The binder covers a mixed surface on an FkbM family methyltransferase from Rhodospirillales: a loop near the N-terminus, the helix that follows it, a strand near the C-terminus and a few neighboring loops. It is a 75-residue minibinder that meets this surface mainly with its first helix and second strand. All structures and binding outcomes here come from computation, and none has been measured.

Target sequence: MTFPIASYSSFGEDRLILKYLAGRPGGFYVDVGAHQPVDYSNTYALYLAGWRGIAIDPDPEAIAAFRQVRPRDSTQQLAIGTLPGRVTLHLFNDRSMNTIDPVSFARFRSNSRKRHLGDIEVERRTLASVLAQSVPASTEVGFMNIDCEGADLDVLRSNDWARFHPFLLAVEDLDLDLERVTESPIFRFLRPLGYRLVSHLHYTSIYRLS

Starting binder: MARRRRRERTIKVTKVLDESDYDDFHEVVKAFKKVQQKIFAAVDKNPNLDLEWLNLEESGGVYRQTFRFRVLEDE

The predicted pose of the binder on its target:
Amino acid sequence: MTFPIASYSSFGEDRLILKYLAGRPGGFYVDVGAHQPVDYSNTYALYLAGWRGIAIDPDPEAIAAFRQVRPRDSTQQLAIGTLPGRVTLHLFNDRSMNTIDPVSFARFRSNSRKRHLGDIEVERRTLASVLAQSVPASTEVGFMNIDCEGADLDVLRSNDWARFHPFLLAVEDLDLDLERVTESPIFRFLRPLGYRLVSHLHYTSIYRLS
Amino acid sequence: MARRRRRERTIKVTKVLDESDYDDFHEVVKAFKKVQQKIFAAVDKNPNLDLEWLNLEESGGVYRQTFRFRVLEDE
Repeated sequence: MTFPIASYSSFGEDRLILKYLAGRPGGFYVDVGAHQPVDYSNTYALYLAGWRGIAIDPDPEAIAAFRQVRPRDSTQQLAIGTLPGRVTLHLFNDRSMNTIDPVSFARFRSNSRKRHLGDIEVERRTLASVLAQSVPASTEVGFMNIDCEGADLDVLRSNDWARFHPFLLAVEDLDLDLERVTESPIFRFLRPLGYRLVSHLHYTSIYRLS
Repeated sequence: MARRRRRERTIKVTKVLDESDYDDFHEVVKAFKKVQQKIFAAVDKNPNLDLEWLNLEESGGVYRQTFRFRVLEDE
């Protein structure tokens, strides 16, 4: 047992994710807004445990890092949302703040410690279309991570839930108030799909299918 | 019947950090990762200690992380 094996997530999310997925070795995940392949990753512990999956991020540097470090994963340089097409990715000196969401961009731009570096155009596709093309036949998606800096609900809405219905979700929810959980649009979206909120770690909500 | 009759207990450990003690959020994350290292190392060394749940809440720049463990003890 060593520190790197213990946890790679920011706040131990991956340890809890591993616990909820116990008994499912060699499964398949989808990581939307994957960002970094090892540090602060909610999927790297699964990768080490024999899982594989799809890593999606509009940032070309993130994709290059995944290809080098996580060769079992399929990587795709894309934004995800309900409206396909070209969209603007706003780049920051802290690349974890890169976003396509105008509200998040305005919010982040007001932060005097962070600087907007410029914009690039990226392709956006629906999650449904990407998974239909990229998830192998007869493969169940067991875990999905969504961390898209304000675009998270749009990503959720773009999935084909009749076809891809993961047992466990980790979703960034920038507006969640634990005293008013039912006011969260993400919570309201996921509840009718059979999900229960089982933990909240800073901005990451973990949902489990009942 | 096994010779090991086991009982379960639940314990909670809470760690609190104030962001005003740090230069930025990245340093808060690093501080929590140090705390987590020690806790997870202890959990991994002890087969009778199992992490059941954890949470992290923030209010007014104060971060509160709660770990809940199941402890298995021989009778």

Each mutant is made from the best design so far, called the template, and compared with it. Edits always refer to binder residues.

## Mutant 1: Lys33Thr

Lys33Thr is predicted to be very harmful. In the template, Lys33 reaches from the first helix to hydrogen bond with the backbone of target Tyr8 and Ser9, and lies against target Tyr40. The mutant cannot be placed reliably on the target, so its contacts are unknown. Threonine is probably too short to reach those partners, and it lacks the positive charge. The template keeps Lys33.

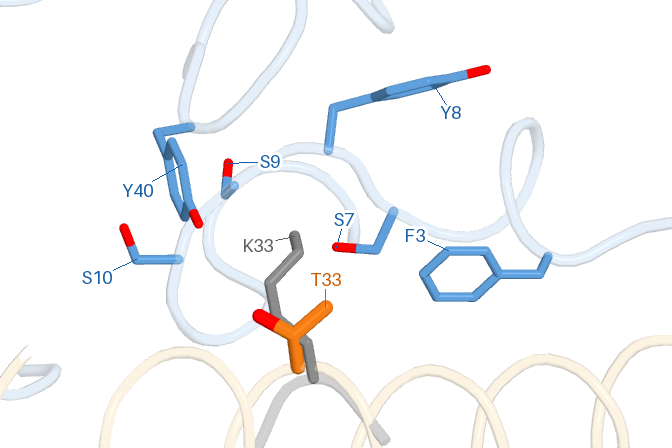
Lys33Thr laid onto the template's pose, with the old side chain in gray, the new one in orange and target residues, including Tyr8, Ser9 and Tyr40, in blue. Only one of the repeated predictions is pictured each time, with dashes for its possible hydrogen bonds; the text goes by what most predictions agree on, which may be fewer bonds.

## Mutant 2: Leu56Gln

With Leu56Gln, computed binding goes down sharply. Leu56, on the second strand, nestles against target Phe11, Leu201 and His202, while its backbone pairs with that of target His200 and His202. No dependable model of the mutant complex emerges. A polar amide likely suits this largely nonpolar spot poorly, and the edit is dropped.

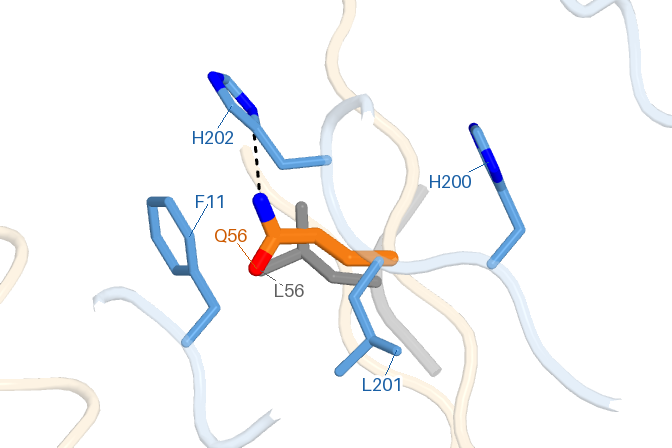
Leu56Gln beside target Phe11, His200, Leu201 and His202.

## Mutant 3: Gln37Val

Gln37Val is predicted to be harmless, with no real gain either. Neither side chain holds a steady contact with the target from this position on the first helix. Nearby, binder Lys33 trades its hydrogen bond to the backbone of target Tyr8 for one to Ser7 and leaves target Tyr40, and binder Gln36 loses its bond to the backbone of target Gly12. These shifts have little net effect, and the template is unchanged.

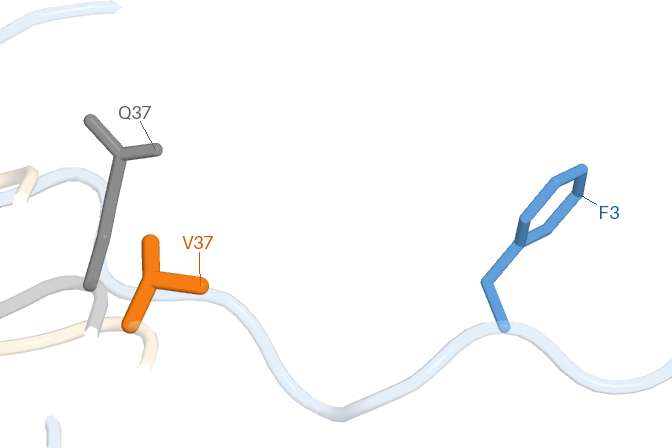
Gln37Val with target Phe3.

## Mutant 4: Phe32Met and Leu51Phe

Together, Phe32Met and Leu51Phe send computed binding down. Phe32, on the first helix, rests against target Phe11, while Leu51, on the second strand, only grazes target Arg15 and Lys19. The mutant's position on the target is uncertain. Losing a contact between aromatic rings could be the cause, as could added bulk at position 51, but the effects cannot be separated. Neither edit is kept.

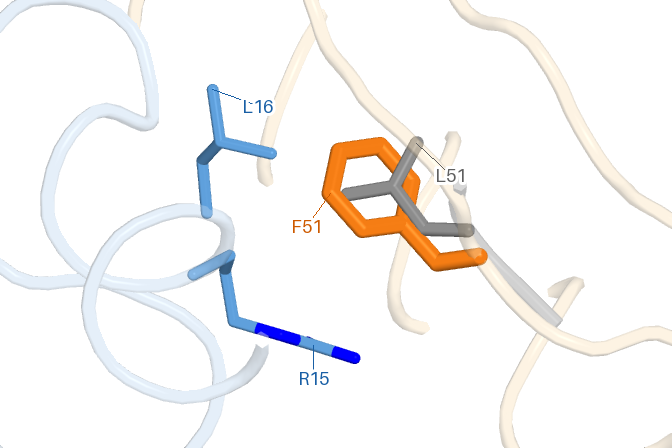
Leu51Phe laid onto the template's pose, near target Arg15 and Leu16.

## Mutant 5: Glu52Arg

The prediction for Glu52Arg is strongly harmful. Glu52, on the second strand, makes only slight contact with target Leu16 and Lys19, and the arginine mutant has no trustworthy bound model. Charge offers a plausible explanation: the edit swaps a negative side chain for a positive one near a target helix that carries Arg15 and Lys19. Glu52 stays.

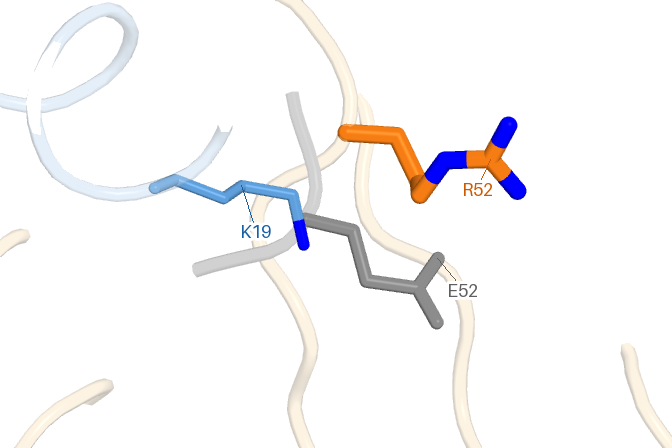
Glu52Arg near target Lys19.

## Mutant 6: Asp23Glu

Asp23Glu is predicted to be helpful. The residue sits in a loop just before the first helix, and its backbone hydrogen bonds to target Arg113 both before and after the edit. Glutamate keeps the negative charge and adds a little reach, but the contacts do not explain the gain. This mutant becomes the template.

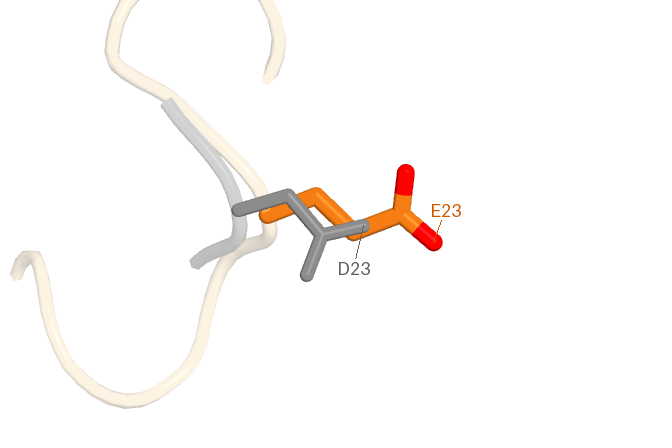
Asp23Glu, with no target residue close enough to be drawn.

## Mutant 7: Val29Ile

Computed binding goes down steeply with Val29Ile. Val29, on the first helix, fits against target Ser10, Phe11 and Tyr40. Isoleucine adds only a methylene group, yet the binder no longer settles into a convincing position. The space may already be full, so that extra bulk pushes the helix away. The template retains valine.

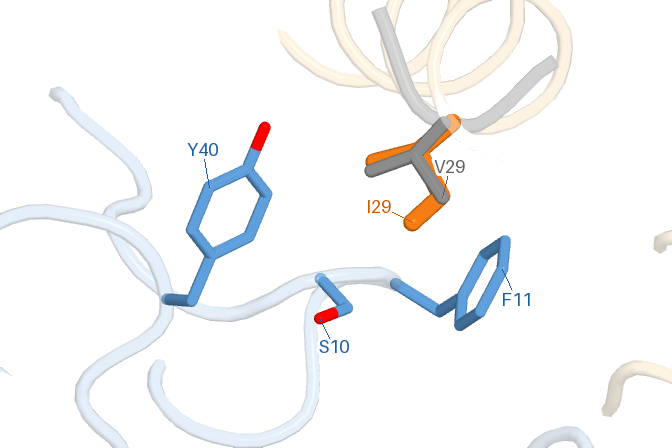
Val29Ile among target Ser10, Phe11 and Tyr40.

## Mutant 8: Asn55Arg and Tyr63Arg

The combination of Asn55Arg and Tyr63Arg is predicted to be very harmful. Asn55, on the second strand, brushes target Ser199, His200 and Leu201, and Tyr63, on the third strand, leans on target His202. The mutant's contacts cannot be read with any confidence. Removing the tyrosine ring or crowding the paired strands with a long, charged side chain might be responsible, and neither edit can be singled out. Both are discarded.

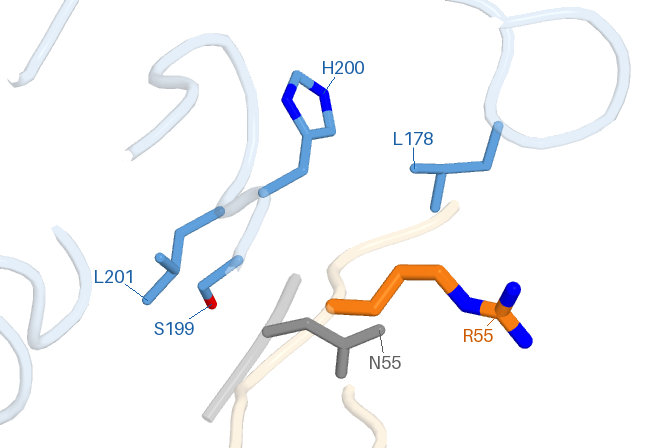
Asn55Arg near target Leu178, Ser199, His200 and Leu201.

## Mutant 9: Leu56Val

For Leu56Val, computed binding goes down. Like leucine, valine touches target Phe11, Leu201 and His202 and keeps the backbone pairing with His200 and His202.

The differences show up around the first helix. Binder Val29 loses target Phe11, and binder Lys33 loses target Tyr8 and Tyr40. New hydrogen bonds run from binder His26 to target Tyr40, and from binder Lys33 and Gln36 to the backbone of target Ser7 and Phe11, respectively. The shorter side chain may fill its site less well and let the binder shift. Leu56 remains.

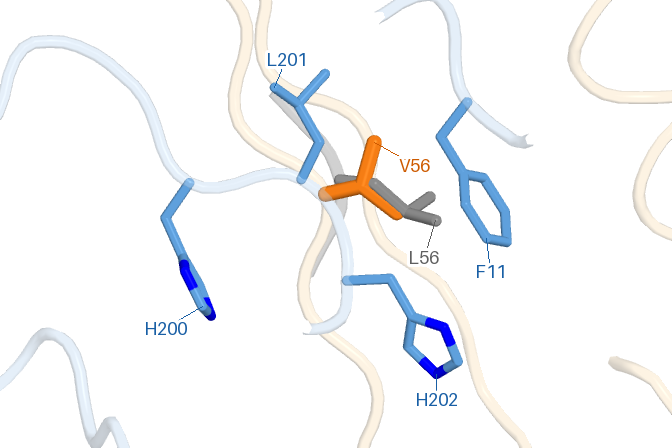
Leu56Val beside target Phe11, His200, Leu201 and His202.

## Mutant 10: Leu56Trp

Leu56Trp is predicted to do a great deal of harm. Leucine's fit against target Phe11, Leu201 and His202 gives way to a complex that cannot be modelled reliably. Tryptophan is hydrophobic, but its ring system is probably too large to fit here while the backbones stay paired. The edit is not carried forward.

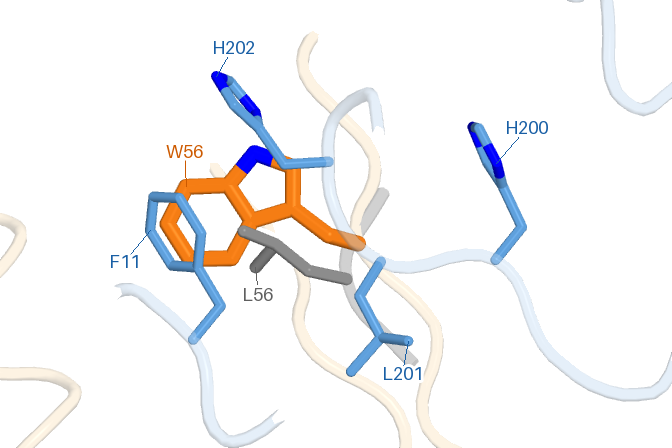
Leu56Trp beside target Phe11, His200, Leu201 and His202.

## Mutant 11: Leu54Arg and Glu58Leu

Leu54Arg with Glu58Leu brings a large fall in computed binding. Both lie on the second strand. Leu54 sits against target Gly12 and Leu201, and its backbone hydrogen bonds to target Ser199, whereas Glu58 has no lasting target contact. The mutant has no well-defined placement. Putting a charge into the close packing at position 54 is the likelier cause, though neither edit is tested alone. The template takes neither.

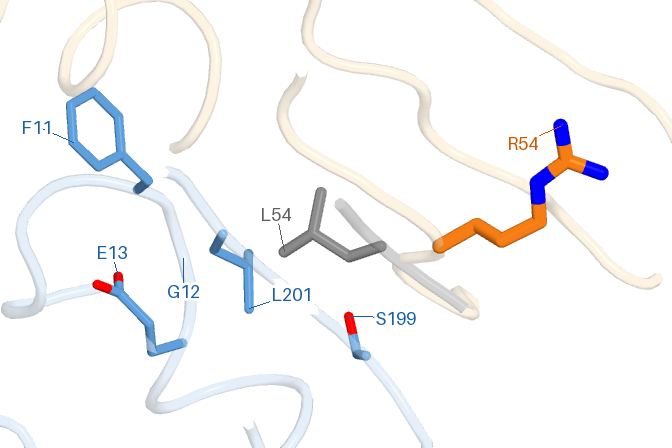
Leu54Arg laid onto the template's pose, near target Phe11, Gly12, Glu13, Ser199 and Leu201.

## Mutant 12: Asp24Glu

Asp24Glu is predicted to be severely harmful. Asp24, in the loop before the first helix, just skims target Arg113, and the mutant gives no credible bound structure. So light a contact does not explain the loss. Aspartate often stabilizes the start of a helix, so the cause may lie within the binder. The same swap is favored at position 23, but here it is dropped.

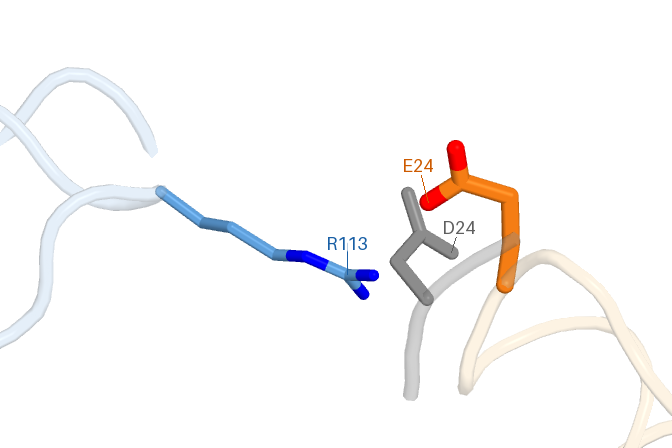
Asp24Glu near target Arg113.

## Mutant 13: His26Phe

After His26Phe, computed binding is far down. In this template His26, early in the first helix, lies only loosely against target Tyr40. With phenylalanine, the binder's placement is doubtful. The larger ring cannot hydrogen bond and may suit the edge of the interface poorly, but the contacts leave the reason open. His26 is retained.

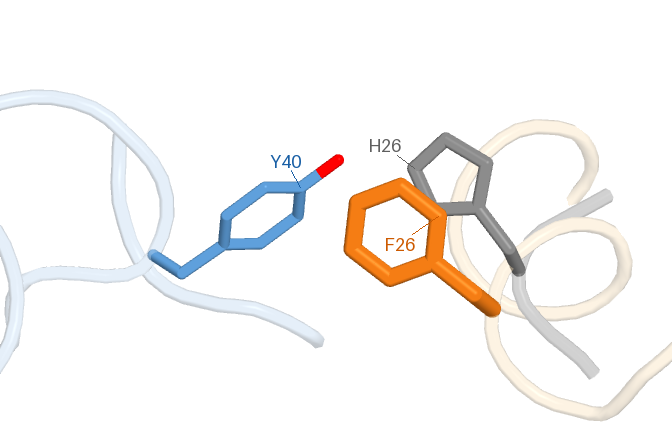
His26Phe near target Tyr40.

## Mutant 14: Leu56Glu

Leu56Glu is predicted to be highly harmful. The template's leucine packs with target Phe11, Leu201 and His202, and the glutamate mutant yields no reliable complex. Burying a charge there is probably costly. Taken with glutamine, valine and tryptophan, this suggests that the site selects for both nonpolar character and leucine's size, and leucine stays.

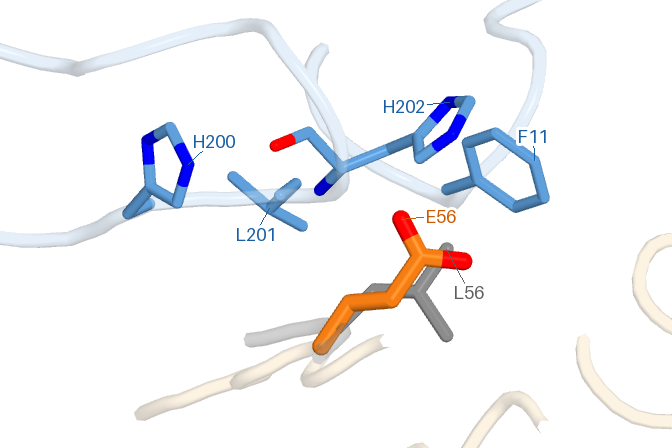
Leu56Glu laid onto the template's pose, beside target Phe11, His200, Leu201 and His202.

## Mutant 15: Lys33Arg

With Lys33Arg, computed binding goes up. Arginine keeps lysine's hydrogen bond to the backbone of target Tyr8 and its contact with target Tyr40. It gives up the bond to target Ser9, but packs against target Ser10 and forms a salt bridge with target Asp39. Binder Gln36 now bonds to the Ser9 backbone.

The broad guanidinium group seems able to serve the backbone and the acid at once. Along with the threonine result, this points to a need for length and positive charge. The template now carries Glu23 and Arg33.

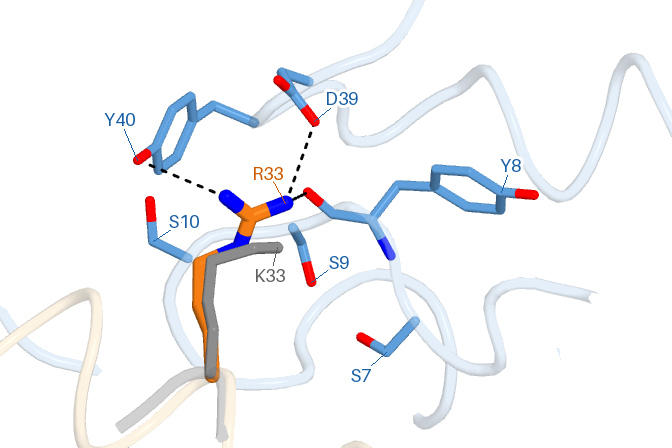
Lys33Arg among target Ser7, Tyr8, Ser9, Ser10, Asp39 and Tyr40.

## Mutant 16: Lys30Glu and Gln37Asn

Lys30Glu and Gln37Asn, both on the first helix, are predicted to be helpful as a pair. Lys30 hardly meets target Tyr40, whereas Glu30 packs against it and hydrogen bonds to it. Gln37, in the current template, touches target Ala6 and Ser7 and bonds to their backbone. The shorter Asn37 keeps only the Ser7 contacts. The firmer hold on Tyr40 may account for the gain, but neither edit is tested on its own. Both are carried forward.

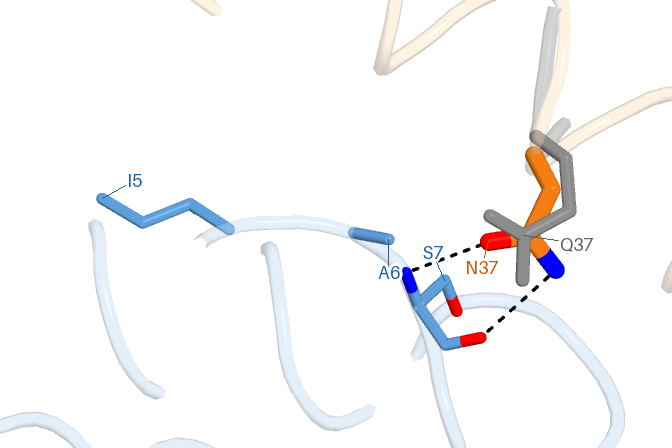
Gln37Asn beside target Ile5, Ala6 and Ser7.

## The final design

The best design overall is mutant 16, which carries Asp23Glu, Lys30Glu, Lys33Arg and Gln37Asn. Its computed binding is far better than that of the starting binder, and its interface is predicted with confidence.

Final binder: MARRRRRERTIKVTKVLDESDYEDFHEVVEAFRKVQNKIFAAVDKNPNLDLEWLNLEESGGVYRQTFRFRVLEDE

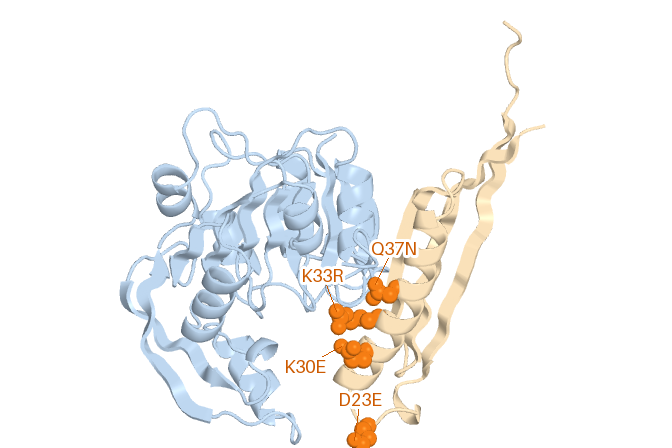
The whole final complex, with the target in pale blue, the binder in pale orange and the side chains that differ from the start as orange spheres.

## What this target wants

The predictions favor a closely fitted hydrophobic center around target Phe11, Leu201 and His202, supplied by binder Phe25, Val29, Phe32, Leu54, Leu56 and Tyr63. The evidence is clearest for leucine at 56 and valine at 29. Binder Trp53, Leu54 and Leu56 also hydrogen bond along the target strand from Val198 to His202.

Around that center, the models prefer polar side chains with the right reach. Arginine at 33 links target Tyr8, Asp39 and Tyr40. Glu30 and Asn37, favored as a pair, bond to target Tyr40 and Ser7, and binder Gln36 bonds to target Ser7 and Ser9. Acidic residues suit the target's basic helix, where binder Asp44 and Asp50 form salt bridges with Arg15 and Lys19, although neither is varied here. Glutamate is favored at 23 for reasons that remain unclear, and it has no steady target contact in the final model.

The predictions argue against polar, smaller or much larger side chains at 56, extra bulk at 29, a short side chain at 33 and a positive charge at 52. They also counsel care with binder Asp24 and His26, where replacements lower computed binding greatly even though the original side chains scarcely reach the target.